The starting design is a 126-residue nanobody, modelled with its three CDR loops against a largely helical face of its target, an ArsR family transcriptional regulator from Thermosphaera aggregans. Every structure and binding effect described here is a computed best guess, and none has been measured.

Target sequence: MTLDEKIEVVIELLTRVLMKLEKLETELDRAGGDPYVYQISLELATFLSKPIVETLEAARRVYSVIAGFSEIDSISKAIIYVLSACEPYSISEITRKVRELRGSSSRRIISDRLRGLEARGVVVNVGSPQRPRFTLKACGDGKYGREA

Starting nanobody sequence: EVQLVESGGGLVQPGGSLRLSCAASGRSLSLYAMAWFRQAPGQEREFVAGINWNGGNTLYADSVRGRFTNSRDNSKNTLYLQMNSLRAEDTAVYYCAAVLTLSPRINVEPSDYNYWGQGTLVTVSS

Structure prediction before any mutation:
């Protein structure tokens, strides 16, 4: 089973739980009972399920980026992980977050890797040249619909 | 319980535009895939456009691709269909449909959808 297939199974299982709560709420409502517990359960399950599915979709996108490299160094991989949140970060913020992830990092090395990733079209500067802020290019891509 | 109410239908000349809205109530539809279907007299209900729960995937029937745009605004619990370059063959009752699913796939069969609106009539006079 591929990674994509495993992710689809998790999404399907979450969907099934939500559908069962929806069905129970509807059946109690139609029977004249009080569906309130199931209404609350569905709202909470919705609140909890959104970040899980969004994380899985982001992880799939990040893996697609990494799979486009024949070899990728561990520092560049850590930068991609940090930027997977799709929030713009300064070089200093990225350096600190990579240090938290790897135990060490150098601003000079991070800056150098960011230039390489930018040249490859993996990251983009959404700030100014004087105050750069980076995000993955993929964070702005991928809202294309499929055709029938 | 989810209720869907379509609006925005009417009479329009060929080449004209209309915007349909589908307002949802009873639940937030932020985990629901949603779609537009249409039915002309004597015809079966046919898929027009679909959109997944977060708006990341959309699908259009070949007959409307490039002319219709499906979109959703989850903060307003509303689905929209912008219809441009309307033709006589677009004349139909348009239905909004929803189903709870986190899948990115867009389902095209009416039986895949659990909640339906009452429909809104679009007439394109030739």

Numbering runs sequentially along each chain rather than by an antibody scheme. The binder's L31, L100 and L102 gather around target L18. Nearby, target E22 takes hydrogen bonds from binder Y32 and Y115 and a salt bridge from binder R27, which also pairs with target E25. The binder's W53 lies against target K50, V53 and E54, and its S30 hydrogen-bonds to that same lysine. Farther out, binder E1 pairs with target R30, while binder L59 and R65 meet the target's C-terminal tail. This nanobody is the first working design, and each variant is compared with the working design of the moment.

True or false: the L102I variant would outperform the working design in binding the target. False, the two are predicted to tie. In CDR3, L102 nestles against target L14, L18 and V53 and makes a backbone hydrogen bond to target T15. Isoleucine keeps the nonpolar contacts but loses the hydrogen bond. The patch seems to accept either shape of greasy side chain, and leucine stays.

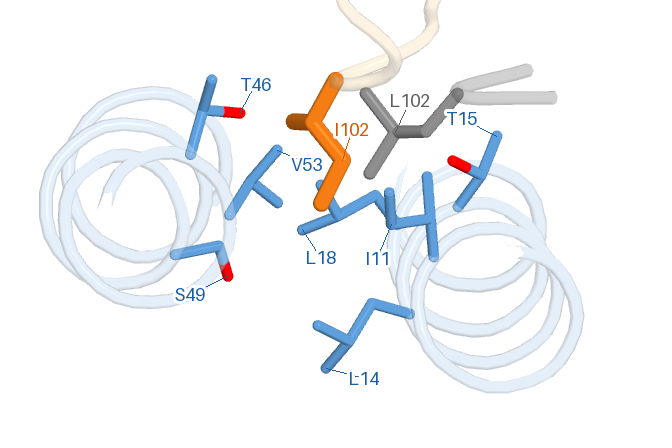
L102I is shown with the old side chain in gray, the new one in orange, and target residues including L14, T15, L18 and V53 in blue. These views use one predicted model apiece and draw its polar contacts as dashes; the text goes by what most predictions agree on, which may be fewer bonds.

Are T101F and Y115V together a help, a hindrance, or neither for binding the target? A hindrance, by prediction. Both sit in CDR3, where T101 only grazes target T15, while Y115 rests against target E22 and hydrogen-bonds to it. The variant cannot be placed reliably on the target, so its contacts are unknown. Valine has no side-chain donor for the glutamate, which is a plausible cause, though the bulky phenylalanine may contribute.

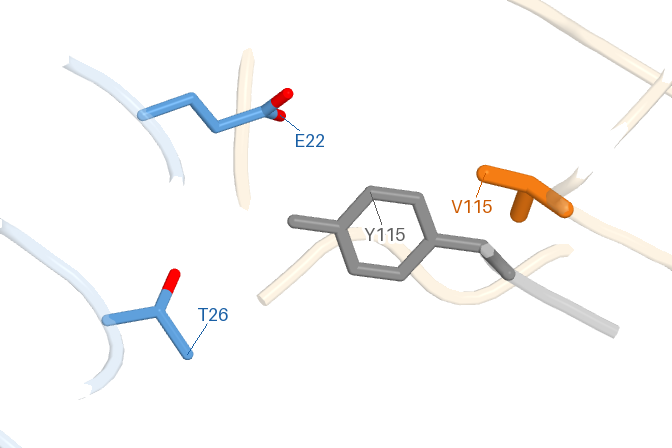
Y115V is shown beside target E22 and T26.

True or false: T101P would boost the binder's affinity for the target. False; predicted affinity falls sharply. The threonine's faint contact with target T15 seems too small to explain this, and the variant has no dependable pose to inspect. Proline restricts the backbone and removes its amide hydrogen, so it may distort the stretch of CDR3 that presents L100 and L102.

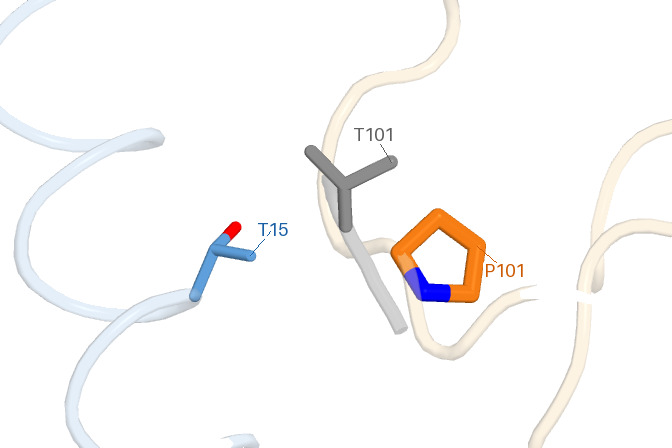
T101P is shown beside target T15.

What consequence does combining T101P with S103Y have for binding? It is predicted to become much weaker. In the working design, both CDR3 residues brush target T15, and S103 also skims target I11. No trustworthy arrangement emerges for the variant. The proline alone already does great harm, and adding tyrosine evidently fails to rescue it.

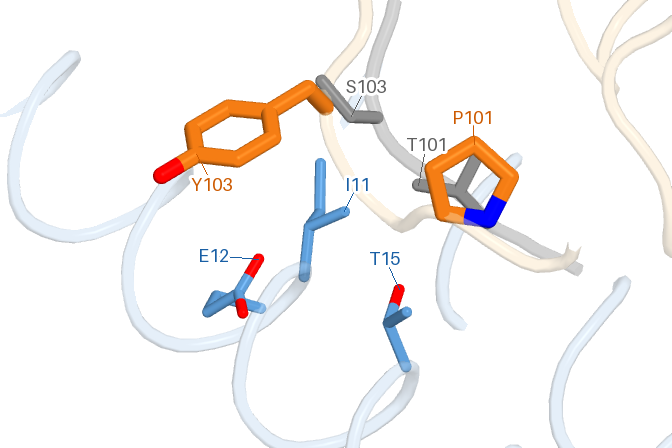
S103Y and T101P are shown near target I11, E12 and T15, with the variant laid onto the earlier design's pose.

True or false: a variant with R27Q and N54T would outperform the working design. False, it is expected to underperform. R27 in CDR1 forms salt bridges with target E22 and E25 and leans on target L42, whereas N54 in CDR2 hardly reaches target E57. The new contacts are uncertain. Losing a positive charge beside an acidic patch is the likelier explanation, but neither mutation is tested alone.

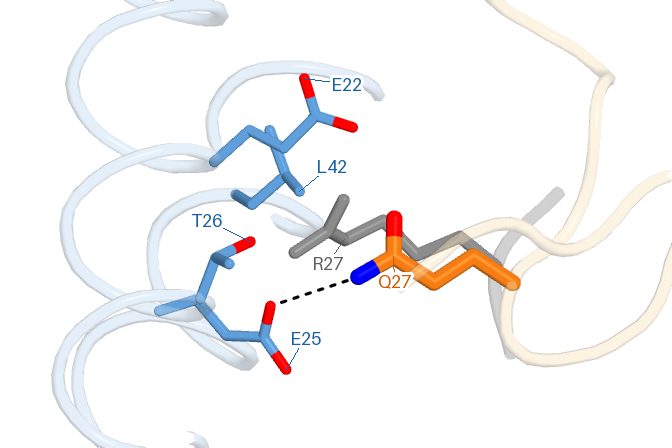
R27Q is shown with target E22, E25, T26 and L42.

What is your verdict on Y32F with W53S: a help, a hindrance, or neither? A large hindrance, as modelled. Phenylalanine lacks the hydroxyl through which Y32 in CDR1 bonds to target E22. Serine lacks the broad ring that W53 in CDR2 lays across target K50, V53 and E54. Either loss could matter, and the variant yields no convincing complex to help separate them.

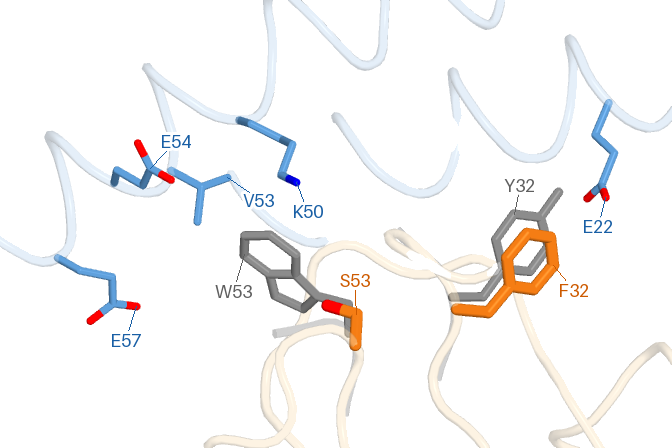
W53S and Y32F are shown with target E22, K50, V53, E54 and E57.

True or false: L100I would raise the binder's affinity for the target. True, predicted affinity goes up. L100 in CDR3 sits against target L18 and E22, and isoleucine keeps both contacts while adding target M19. Branching closer to the backbone appears to fit this part of the helix better, with no change in size or polarity. L100I joins the working design.

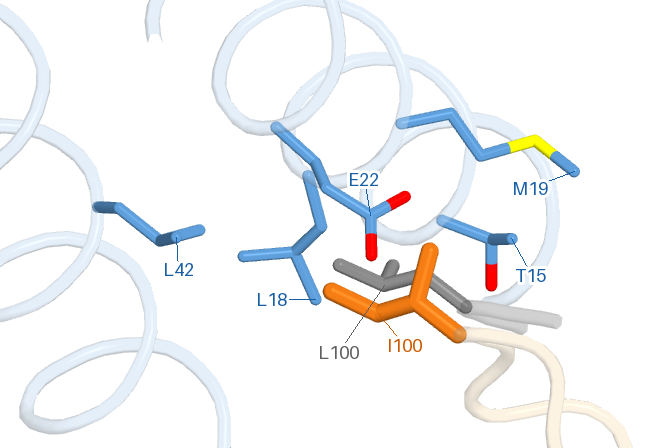
L100I is shown among target residues including L18, M19 and E22.

What does S103G do to binding? Binding becomes weaker in the prediction. The CDR3 serine lightly touches target I11 and T15, and glycine makes similarly faint contact with I11 and V53. Elsewhere, binder L31 loses its packing against target L18 and K50. Glycine may loosen the loop and shift how the whole binder sits, so serine is retained.

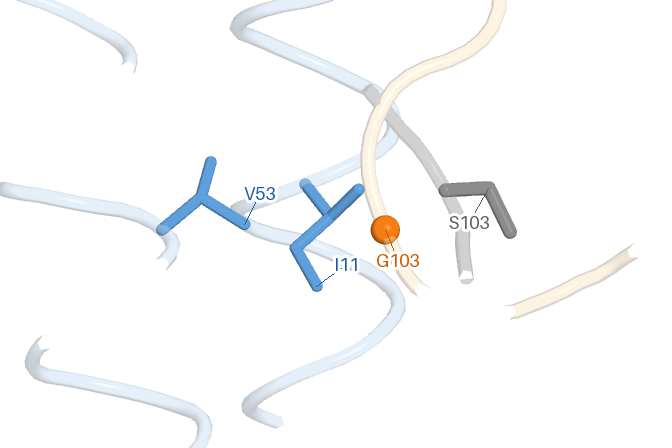
S103G is shown near target I11 and V53, with the old binder laid onto the new pose.

True or false: a variant carrying Y32T and T101S would bind better than the working design. False, it is predicted to do far worse. Threonine is probably too short to replace the ring contact and hydrogen bond between binder Y32 and target E22. T101S removes a methyl group from a residue that scarcely meets target T15. The tyrosine is the natural suspect, but with paired mutations and no reliable pose, that remains an inference.

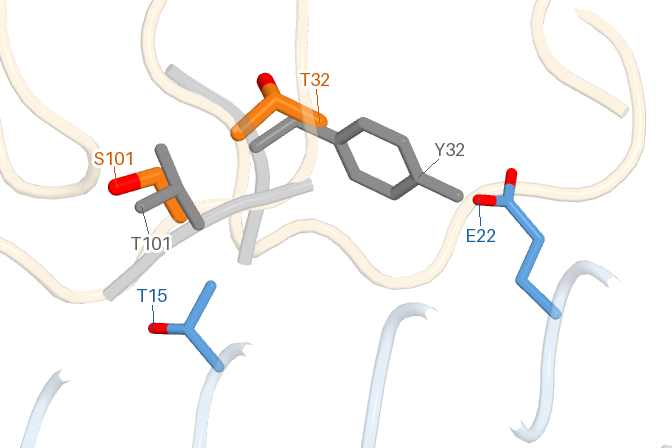
Y32T and T101S are shown with target T15 and E22.

Would you call V108L a help, a hindrance, or neither for binding? Neither, really, according to the prediction. In the working design, V108 in CDR3 rests on A148, the target's last residue. Leucine makes no lasting contact with the target, which suggests that this touch on the tail contributes little. Valine stays.

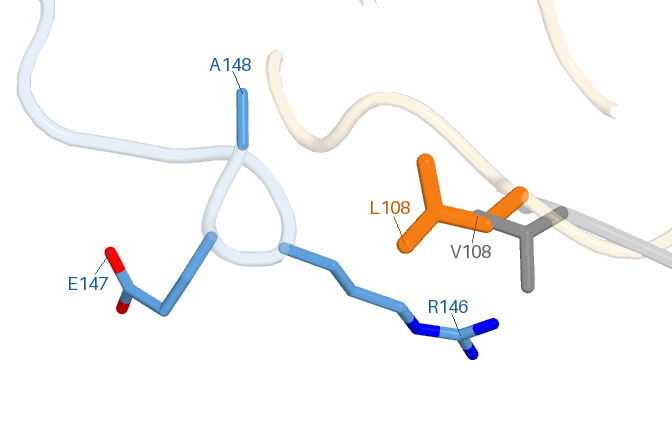
V108L is shown near target R146, E147 and A148.

True or false: S30T would boost affinity for the target. False; computed affinity stays about level. S30 in CDR1 hydrogen-bonds to target K50, while threonine, despite keeping a hydroxyl, only brushes target T46. The bond seems dispensable, perhaps because water can satisfy a surface lysine just as well. The mutation is not kept.

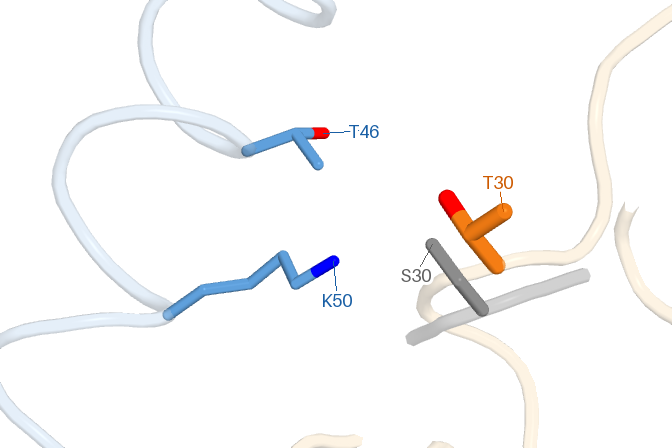
S30T is shown with target T46 and K50.

What consequence do Y32L and S103Y together have for binding? It is expected to weaken. Leucine gives up the hold that binder Y32 has on target E22 and finds no steady partner, while the new CDR3 tyrosine turns a faint touch into packing against target E8, I11 and E12. Binder R27 loses its salt bridge to target E22 and its contact with L42, and binder W53 slips off target V53. In return, binder R27, S28 and Y60 gain packing against target E25, L42 and E147, respectively. The added contacts apparently cannot make up for the losses, notably those around E22, although the two mutations' effects cannot be separated.

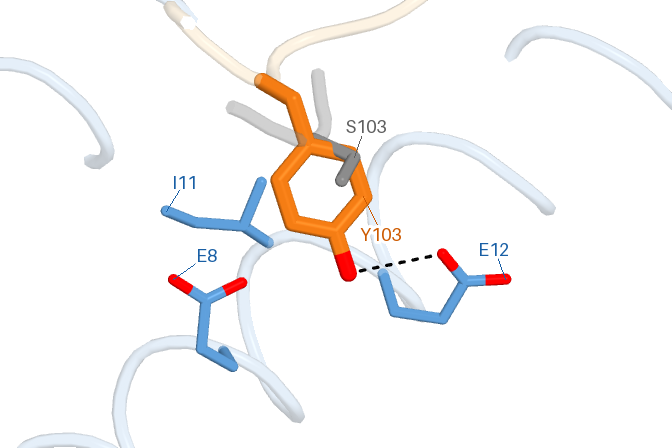
S103Y is shown with target E8, I11 and E12.

True or false: the N57Q variant would outperform the working design. False, the prediction is roughly a tie. N57 in CDR2 skims target G142, and the longer glutamine skims target K143 and Y144 instead. Binder R65 also comes near the like-charged target R146. Trading one faint tail contact for another seems to offer nothing, and asparagine remains.

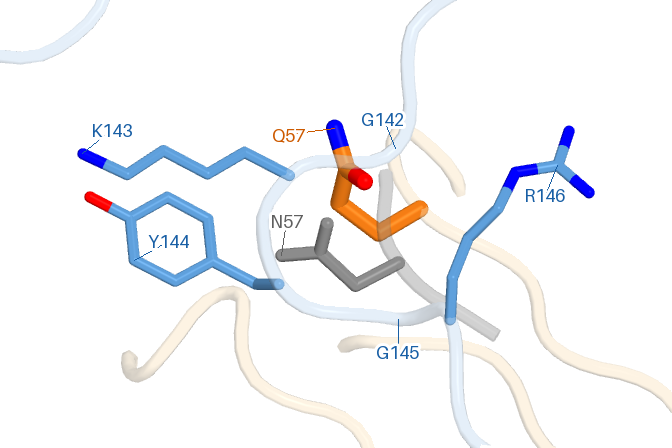
N57Q is shown beside the target stretch from G142 to R146.

Is I100P a help, a hindrance, or neither for binding the target? A hindrance, as computed. I100 in CDR3 covers target L18, M19 and E22, but proline holds only M19. Binder L31 also loses packing against target K50, as does binder Y32 against target E22. Proline's compact, rigid ring probably fills the site less well and unsettles the neighboring CDR1.

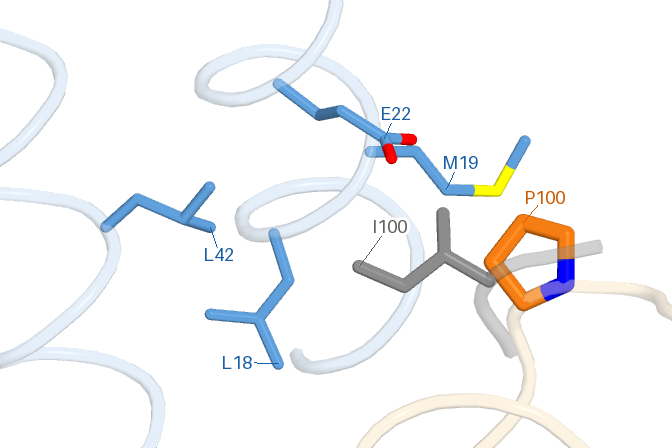
I100P is shown with target L18, M19, E22 and L42.

True or false: T101L with Y115W would increase the binder's affinity. True, modelled affinity rises. Leucine, like the threonine before it, only grazes target T15. Tryptophan keeps the tyrosine's packing and hydrogen bond with target E22, offering a larger ring with an NH donor. Meanwhile, binder S30 loses its bond to target K50, and binder L31 its contact with target L18. These contacts do not explain the gain, and neither CDR3 mutation can take sole credit. Both enter the working design.

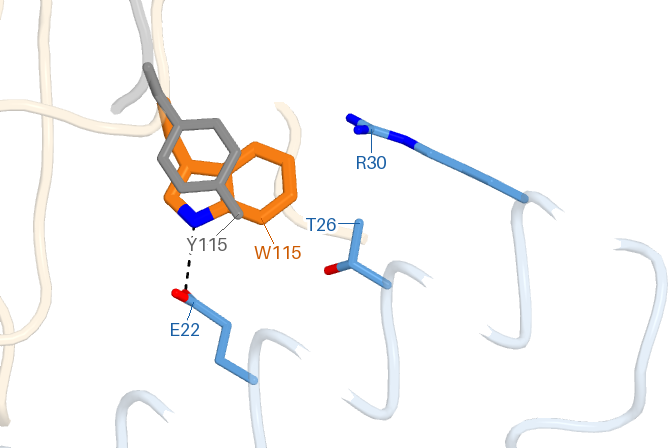
Y115W is shown with target E22, T26 and R30.

What effect does I100L have on binding? Predicted binding becomes weaker. Restoring the original CDR3 leucine preserves contact with target L18 and E22 but gives up M19. This mirrors the earlier swap and supports the idea that reaching M19 while holding the other contacts is what favors isoleucine, even with L101 and W115 in the binder. I100 stays.

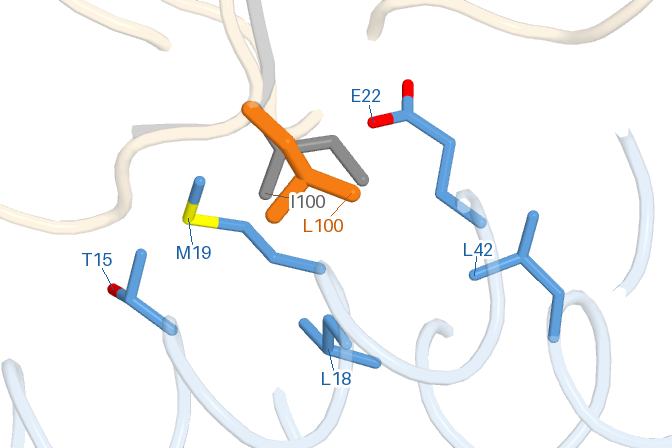
I100L is shown among target residues including L18, M19 and E22.

True or false: the L31T variant would outperform the working design in binding the target. True, it is predicted to do so. At this stage, L31 in CDR1 lies against target T46 and K50. Threonine keeps those contacts and regains target L18, and the hydrogen bond from binder S30 to target K50 returns. A smaller, partly polar side chain may let the loop settle more comfortably where nonpolar and polar surfaces meet. L31T is carried forward.

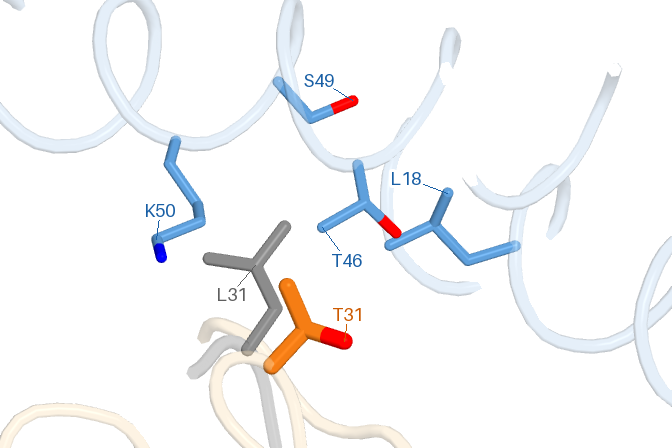
L31T is shown with target L18, T46, S49 and K50.

The best design overall carries L31T, L100I, T101L and Y115W. It is predicted to bind far better than the starting nanobody, with moderate confidence in the modelled interface.

Final nanobody sequence: EVQLVESGGGLVQPGGSLRLSCAASGRSLSTYAMAWFRQAPGQEREFVAGINWNGGNTLYADSVRGRFTNSRDNSKNTLYLQMNSLRAEDTAVYYCAAVILLSPRINVEPSDYNWWGQGTLVTVSS

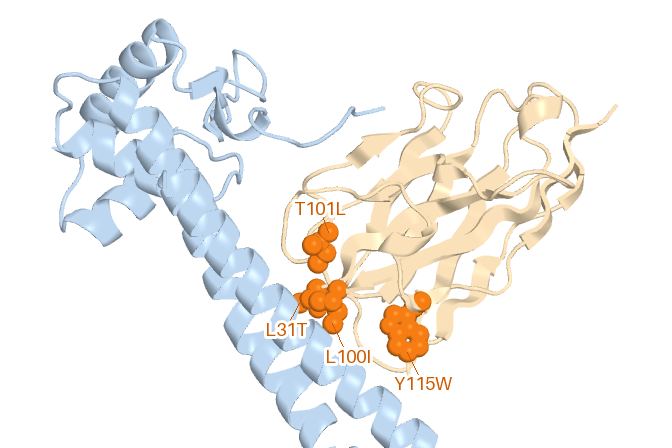
The whole final complex is shown with the target in pale blue, the binder in pale orange, and the side chains changed by L31T, L100I, T101L and Y115W as orange spheres.

For this target, the predictions favor a binder that covers the nonpolar patch around target L14, L18 and M19 while supplying partners for target E22. On the binder, that means isoleucine over leucine or proline at 100, either leucine or isoleucine at 102, and threonine over leucine at 31. Around the glutamate, the favored designs have arginine at 27 and aromatic hydrogen-bond donors at 32 and 115, with tyrosine at the first and tryptophan, accompanied by L101, at the second. They also keep the broad ring of W53 against target K50, V53 and E54. The evidence for binder positions 27, 32, 53 and 115 comes from paired mutations, so their individual importance is less certain.

Conservative changes at binder positions 30, 57 and 108 make little predicted difference. The predictions disfavor proline at 100 or 101, glycine at 103, and variants that strip charge or hydrogen-bond donors from around target E22, even when they gain contacts elsewhere.